# Side-chain edits in a minibinder against a DUF22 domain-containing protein

Target, a DUF22 domain-containing protein from Atribacterota (possibly one domain of it): MIKNLTHHPVTIFKNNSVYRSIEPEGIVPRCQEERIQIGEIDEIPIMTTRFGPVYNLPDKEEGVFLIVSPIVANALPERDDLLVPDLLVRDSQGHIIGAEALARVTWWGCETF

Starting design, a 74-residue minibinder: QEYLGFMDEEDRERLARMFREKYERFLARFPGISEADRREAERALAAAVADPDDHELQQAWRQILARLARRLNR

Predicted complex (target, then binder):
């Protein structure tokens, strides 16, 4: 089962035509940004940015996948039920009109750093 | 309104900052990276942050970093 947790219909294209339009569920997760001091040198604060918390994101359910905005998916790479639109389809002006696939976001940092 | 992407401008800027931070941590972990490899990674990062809704551009950048990390990891 695929649920669309974005503001807009997600239009899936196959063979250069509309295959499916996945309507919004009406719940849109949001990602906040925090500025956090992680230390100081010579009384100069050393800051970093942490992305989260994520609000309005349903708990994972077996057999359910959630289309979310890229910022949400990238903020929670450990959530393996999150998908983003992939292989974007654009009009002649470059505006996104759909996608040919859905993708998992995988951060190499979780494996290699 | 037109579908210009899956994020508003503020979230696009946040995602761009997130990617730059991850790259800074990568550089800190792999200080021996060659200039040519750095340039390749930075070109891909620039493309990804210029169009943050485009997963293909982000994935290309992640794949470059993953390849470099495997080669540089001891």
């Amino acid at each position: 089962m695929i649920k669309n947790l974005t503001h807009h219909p997600v239009t899936i294209f196959k063979n250069n035509s509309v295959y499916r339009s996945i309507e919004p569920e009406g719940i849109v997760p949001r990602c906040q940004e925090e500025r956090i001091q992680i230390g100081e040198i010579d009384e100069i604060p050393i800051m970093t940015t942490r992305f989260g918390p994520v609000y309005n994101l349903p708990d994972k359910e077996e057999g359910v996948f959630l289309i979310v905005s890229p910022i949400v998916a990238n903020a929670l790479p450990e959530r393996d039920d999150l998908l983003v639109p992939d292989l974007l389809v654009r009009d002649s002006q470059g505006h996104i009109i759909g996608a040919e696939a859905l993708a998992r976001v995988t951060w190499w940092g979780c494996e290699t750093f | 309104q037109e579908y210009l992407g899956f994020m508003d401008e503020e979230d696009r800027e946040r995602l761009a900052r997130m990617f730059r931070e991850k790259y800074e941590r990568f550089l800190a972990r792999f200080p021996g990276i060659s200039e040519a490899d750095r340039r390749e990674a930075e070109r891909a990062l620039a493309a990804a942050v210029a169009d943050p809704d485009d997963h293909e551009l982000q994935q290309a950048w992640r794949q470059i970093l993953a390849r470099l990390a495997r080669r540089l990891n001891r």

The site comprises a helical patch of the target (Pro70, Ile71, Asn74, Ala75), strands bearing nonpolar residues (Phe51, Val84, Leu88) and charged ones (Glu33, Asp86, Arg90), and a loop containing Trp107 and Trp108. The starting binder meets it through helices 1 and 3 and adjoining loops. All structures and effects on binding described here are computed, not measured.

## 1. H55Q

The H55Q variant does essentially nothing to predicted binding. In binder helix 3, His55 rests against target Val84, Asp86, Ala103 and Val105, whereas glutamine keeps only the first two. New hydrogen bonds from binder Lys22 and Arg62 to the target backbone may offset the lost packing. The starting design is retained.

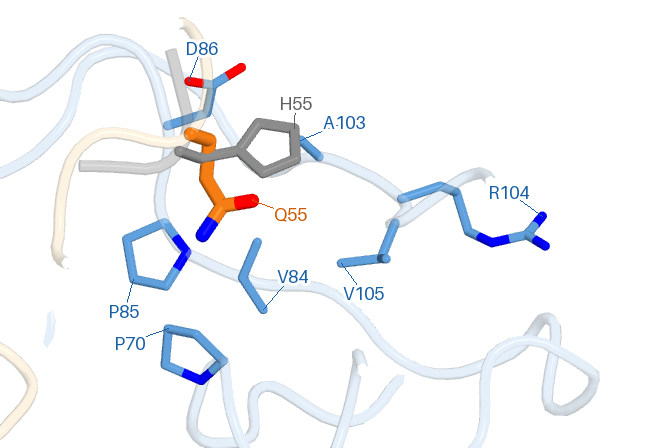
H55Q near target Val84, Asp86, Ala103 and Val105, with the old side chain gray, the new one orange and target residues blue. These views use one predicted model apiece and draw its polar contacts as dashes; only those that persist from model to model count as bonds in the text.

## 2. F30W and P52G

With F30W and P52G, the binder is predicted to bind far less readily. Both edits lie in binder loops, where Phe30 lay against target Phe113 and Pro52 grazed target Pro70. The variant cannot be placed reliably on the target. Added bulk or a looser backbone could be responsible, and neither edit is kept.

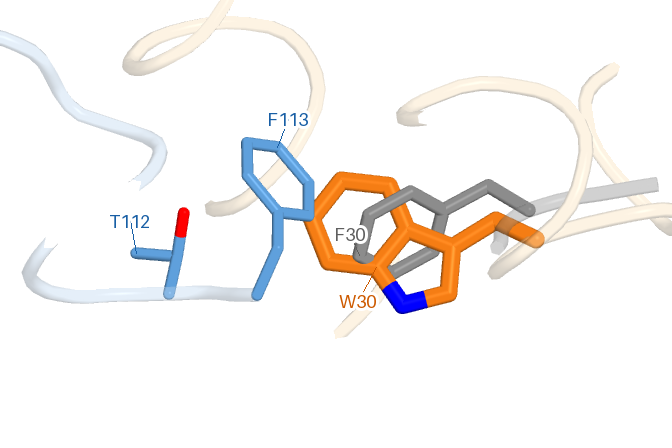
F30W laid onto the earlier design's pose, beside target Thr112 and Phe113.

## 3. H55N

The binder receives H55N, and the predicted outcome is an improvement. Asparagine gives up histidine's contacts with target Ala103 and Val105, stays against Val84 and Asp86, and adds a hydrogen bond to Asp86. Its shorter amide seems to meet the aspartate in a way glutamine's does not. This becomes the best design so far.

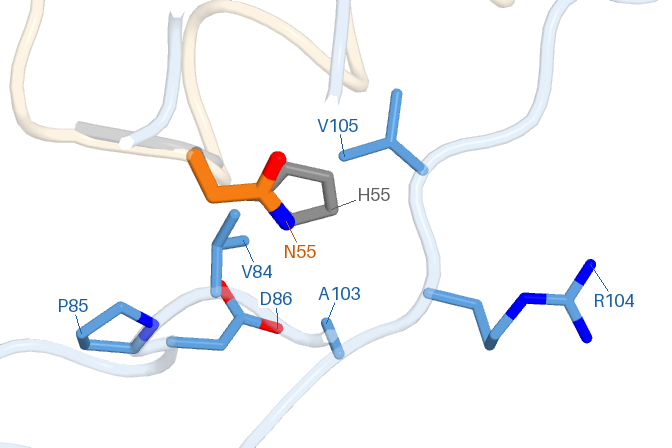
H55N beside target Val84, Asp86 and Val105.

## 4. P52W

Modelled binding under P52W is severely impaired. Binder Pro52 only brushed target Pro70, yet the variant has no dependable bound arrangement. Since both variants lacking this proline fare badly, its rigid ring may shape the loop leading into helix 3. The edit is discarded.

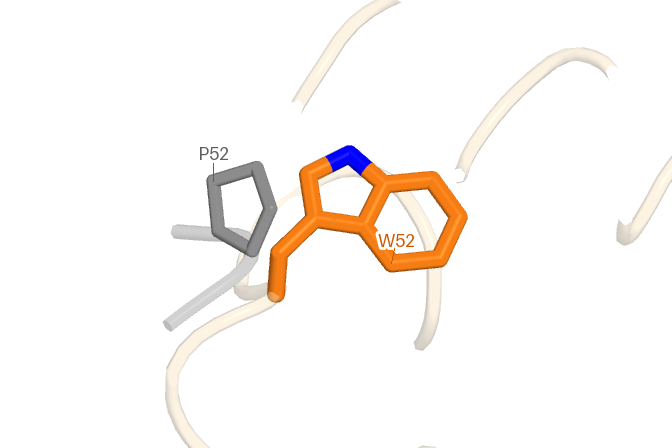
P52W, with no target residue close enough to be drawn.

## 5. N55L

Relative to the best design so far, N55L reduces predicted binding. Leucine covers target Val84 and Asp86 and reaches Val105, but cannot make asparagine's hydrogen bond to Asp86. Extra nonpolar contact appears to be a poor exchange for a polar partner beside that carboxylate. Binder Asn55 stays.

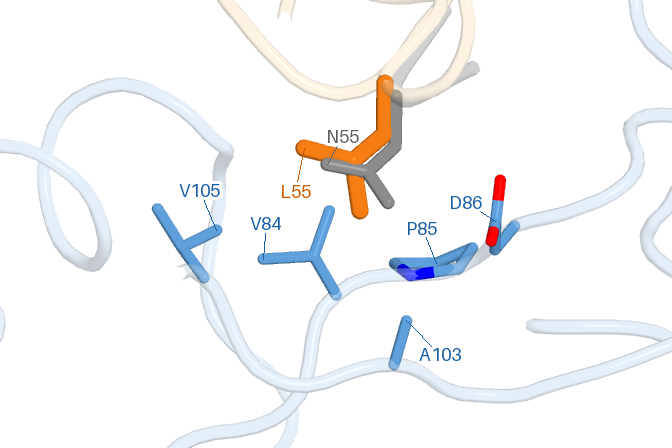
N55L next to target Val84, Asp86 and Val105.

## 6. Y3R and E56K

Carrying Y3R and E56K, the binder is expected to bind much less readily. Tyr3, in its opening loop, contacted target Ile96, while Glu56, in helix 3, contacted target Leu87. No trustworthy model of the complex emerges. Added positive charge near target Arg90 might be unfavorable, but the two effects cannot be separated. Both edits are dropped.

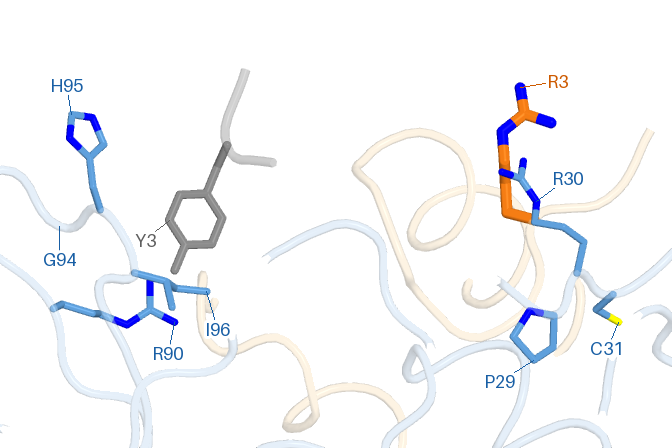
Y3R laid onto the earlier design's pose, near target Arg30, Arg90 and Ile96.

## 7. K22R

The edit K22R is made in helix 1, and computed binding improves. Like lysine, arginine lies against target Trp107, and it adds a hydrogen bond to the backbone of target Asn74. Binder Arg29 and Phe30 also regain contact with target Phe113. The flat guanidinium may be better at combining aromatic packing with hydrogen bonding. K22R is carried forward.

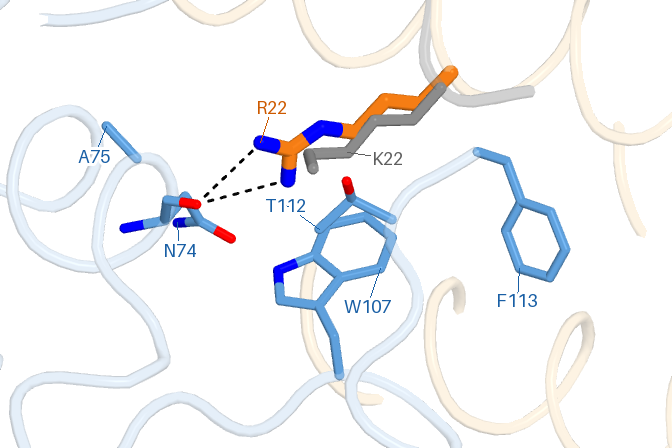
K22R with target Asn74, Trp107 and Phe113.

## 8. R22I

Predicted binding under R22I is impaired. Isoleucine still touches target Trp107 but loses the hydrogen bond to the Asn74 backbone. No other contact changes, which suggests that nonpolar packing alone cannot match arginine here. Binder Arg22 is retained.

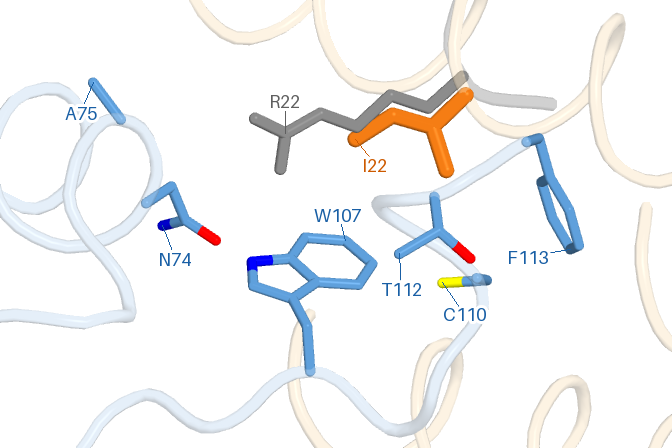
R22I near target Asn74, Ala75 and Trp107.

## 9. E56P

The E56P variant sharply reduces modelled binding. Binder Glu56 sat against target Leu87, whereas proline only skims Asp86 and Leu87. Binder Gln58 also loses its hydrogen bond to target Asn74, and Arg29 and Phe30 part from target Phe113. Proline's constrained backbone may distort the beginning of helix 3. The edit is not kept.

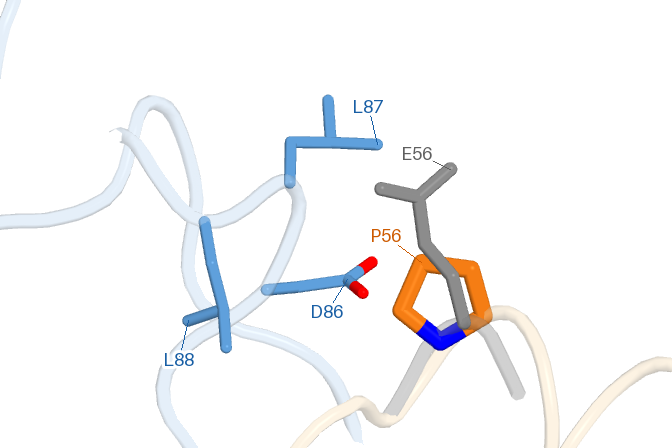
E56P beside target Asp86, Leu87 and Leu88.

## 10. M7R and D51N

With the loop edits M7R and D51N, the binder is predicted to bind far less readily. Binder Met7 covered target Pro70 and Ile71, while arginine meets target His7 instead. Binder Asp51 formed a salt bridge with target Arg90, while asparagine finds no lasting partner. The binder also shifts on the target. Either loss could matter, and both edits are discarded.

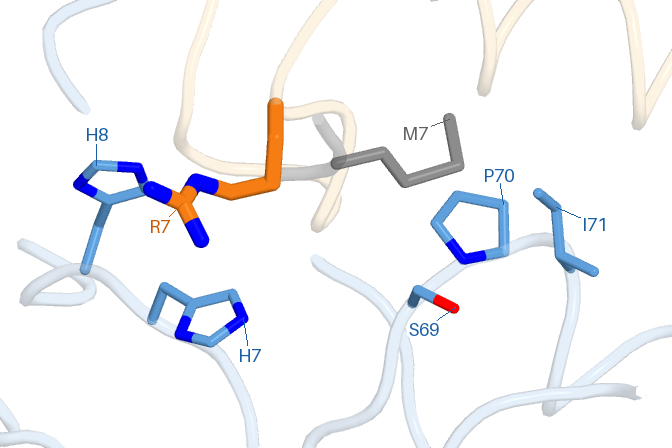
M7R among target His7, Pro70 and Ile71.

## 11. R70K

R70K is introduced into the binder, with no appreciable change in computed binding. Neither side chain holds a persistent target contact from this helix 3 position, and the charge is conserved, which probably explains the tolerance. The best design so far stands.

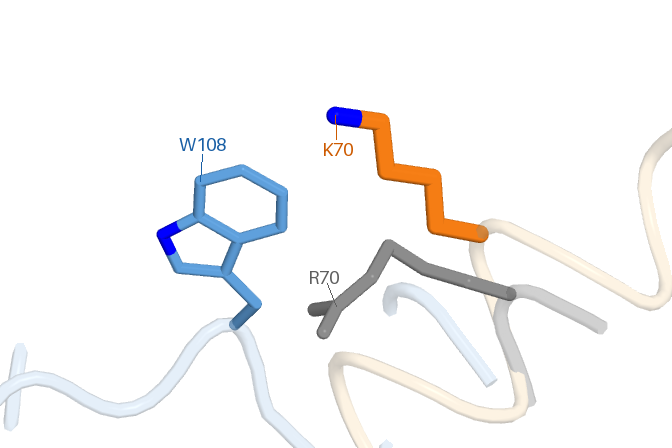
R70K with target Trp108.

## 12. W61F

Predicted binding under W61F is improved. Phenylalanine preserves the contact between helix 3 and target Trp107. Binder Leu15 trades target Asn74 for Pro70, binder Arg62 gains target Val105, and contacts with target Phe113 lapse. The smaller ring may let the helices settle more snugly, though the contacts do not establish this. W61F is carried forward.

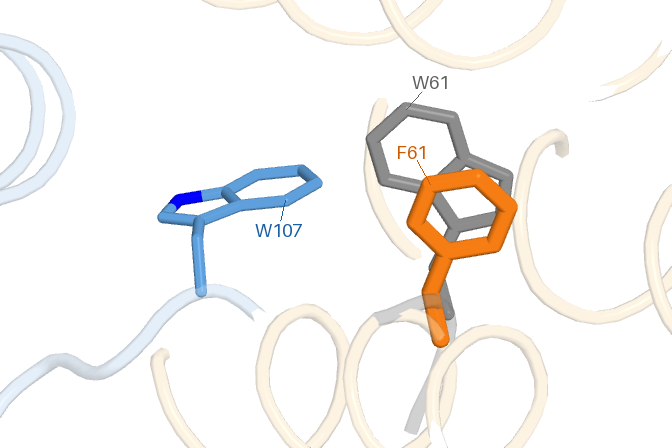
W61F beside target Trp107.

## 13. G5L and E21L

Together, G5L and E21L improve modelled binding. In the binder's opening loop, Gly5 grazed target His8 and Ile96, and leucine grazes only His8. In helix 1, Glu21 had marginal contact with target Thr48, Thr49 and Phe51, whereas leucine settles against Thr49. That packing is a plausible contributor, but neither edit is tested alone. Both are kept.

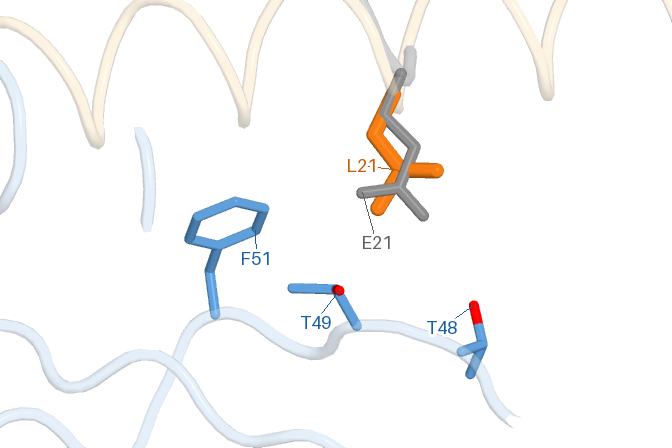
E21L near target Thr48, Thr49 and Phe51.

## 14. R25L

With R25L, the binder is expected to bind about as before. From helix 1, Arg25 hydrogen-bonded to target Thr48 and the Thr49 backbone. Leucine merely brushes target Trp108, which binder Ala66 no longer contacts. The contacts do not explain why these losses cost so little. The edit is not adopted.

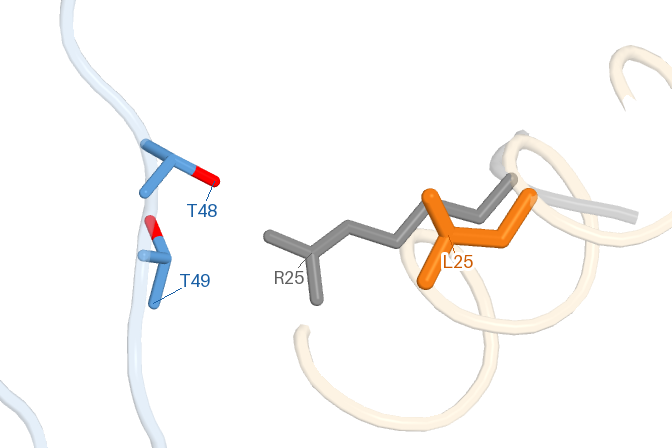
R25L beside target Thr48 and Thr49.

## 15. R62I

Helix 3 receives R62I, and the predicted outcome is a decline. Arginine hydrogen-bonded to target Asn74 and the Thr106 backbone while lying along Val105 and Trp107; isoleucine simply rests against Thr106 and Trp107. Binder Gln58 also loses target Asn74, and binder Phe61 loses target Trp107. New hydrogen bonds from binder Gln59 to target Thr106 apparently do not compensate, and Arg62 stays.

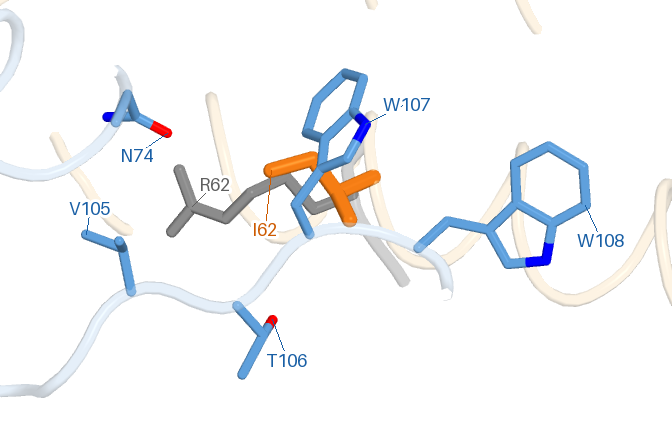
R62I among target Asn74, Val105, Thr106 and Trp107.

## 16. D11F

Computed binding under D11F is greatly impaired. In helix 1, Asp11 touched target Ile71 and formed a salt bridge with target Arg30. Phenylalanine forfeits the bridge and covers target Pro70 and Ile71. It may also crowd its neighbors, since binder Met7 loses target Pro70 and binder Phe6 loses target Pro85 and Leu88. The edit is dropped.

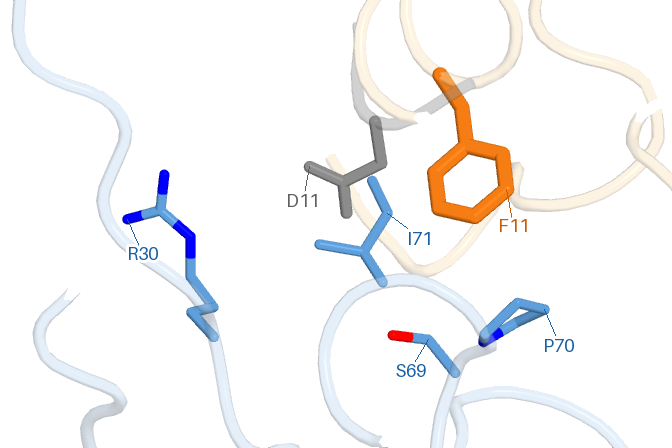
D11F near target Arg30, Pro70 and Ile71.

## 17. R22I and A66S

The variant combining R22I and A66S strongly reduces predicted binding. Binder Ile22 touches target Trp107 and Phe113 but again lacks arginine's bond to the Asn74 backbone. In helix 3, Ser66 keeps alanine's contact with target Trp108. Serine's polarity and lower helix propensity might deepen the loss, but the surrounding design has also changed since variant 8. Neither edit is kept.

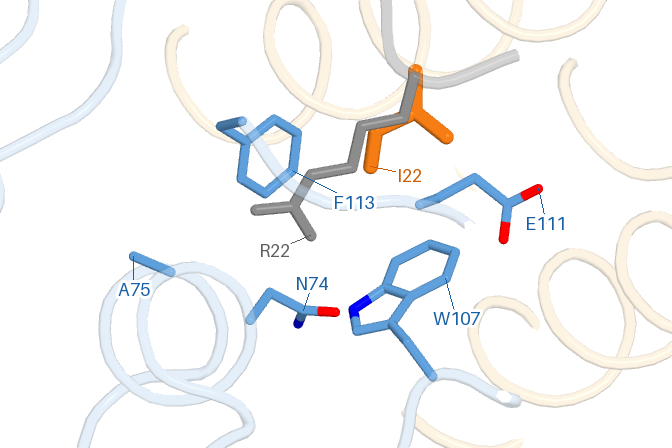
R22I with target Asn74, Trp107 and Phe113.

## The final design and what the target favors

The best design overall is variant 13, which carries G5L, E21L, K22R, H55N and W61F. It is predicted to bind far better than the start, and its interface is modelled with confidence.

Final sequence: QEYLLFMDEEDRERLARMFRLRYERFLARFPGISEADRREAERALAAAVADPDDNELQQAFRQILARLARRLNR

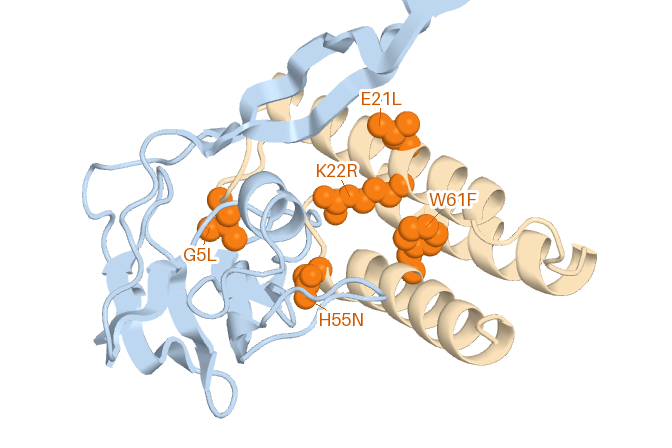
The final complex, with the target pale blue, the binder pale orange and side chains that differ from the start as orange spheres.

The predictions favor nonpolar cover of the target's helical patch and nearby strands, supplied by binder Phe6, Met7, Leu15 and Met18. Binder Phe19 and Phe61 meet target Trp107, with phenylalanine preferred to tryptophan at position 61. Leucines at binder positions 5 and 21 are supported only as a pair.

They also favor polar side chains of suitable reach: asparagine at binder position 55 for target Asp86, and arginines at 22 and 62 that bond to target Asn74 while lying against Trp107. Binder Asp11 and Asp51, facing target Arg30 and Arg90, appear worth keeping, although Asp51 is never edited alone. Binder positions 25 and 70 tolerate the replacements tried.

The predictions argue against aliphatic replacements at binder positions 22, 55 and 62, a bulky aromatic at 11, proline at 56, and the loss of Pro52. At this site, trading a well-placed polar contact for nonpolar packing usually weakens modelled binding.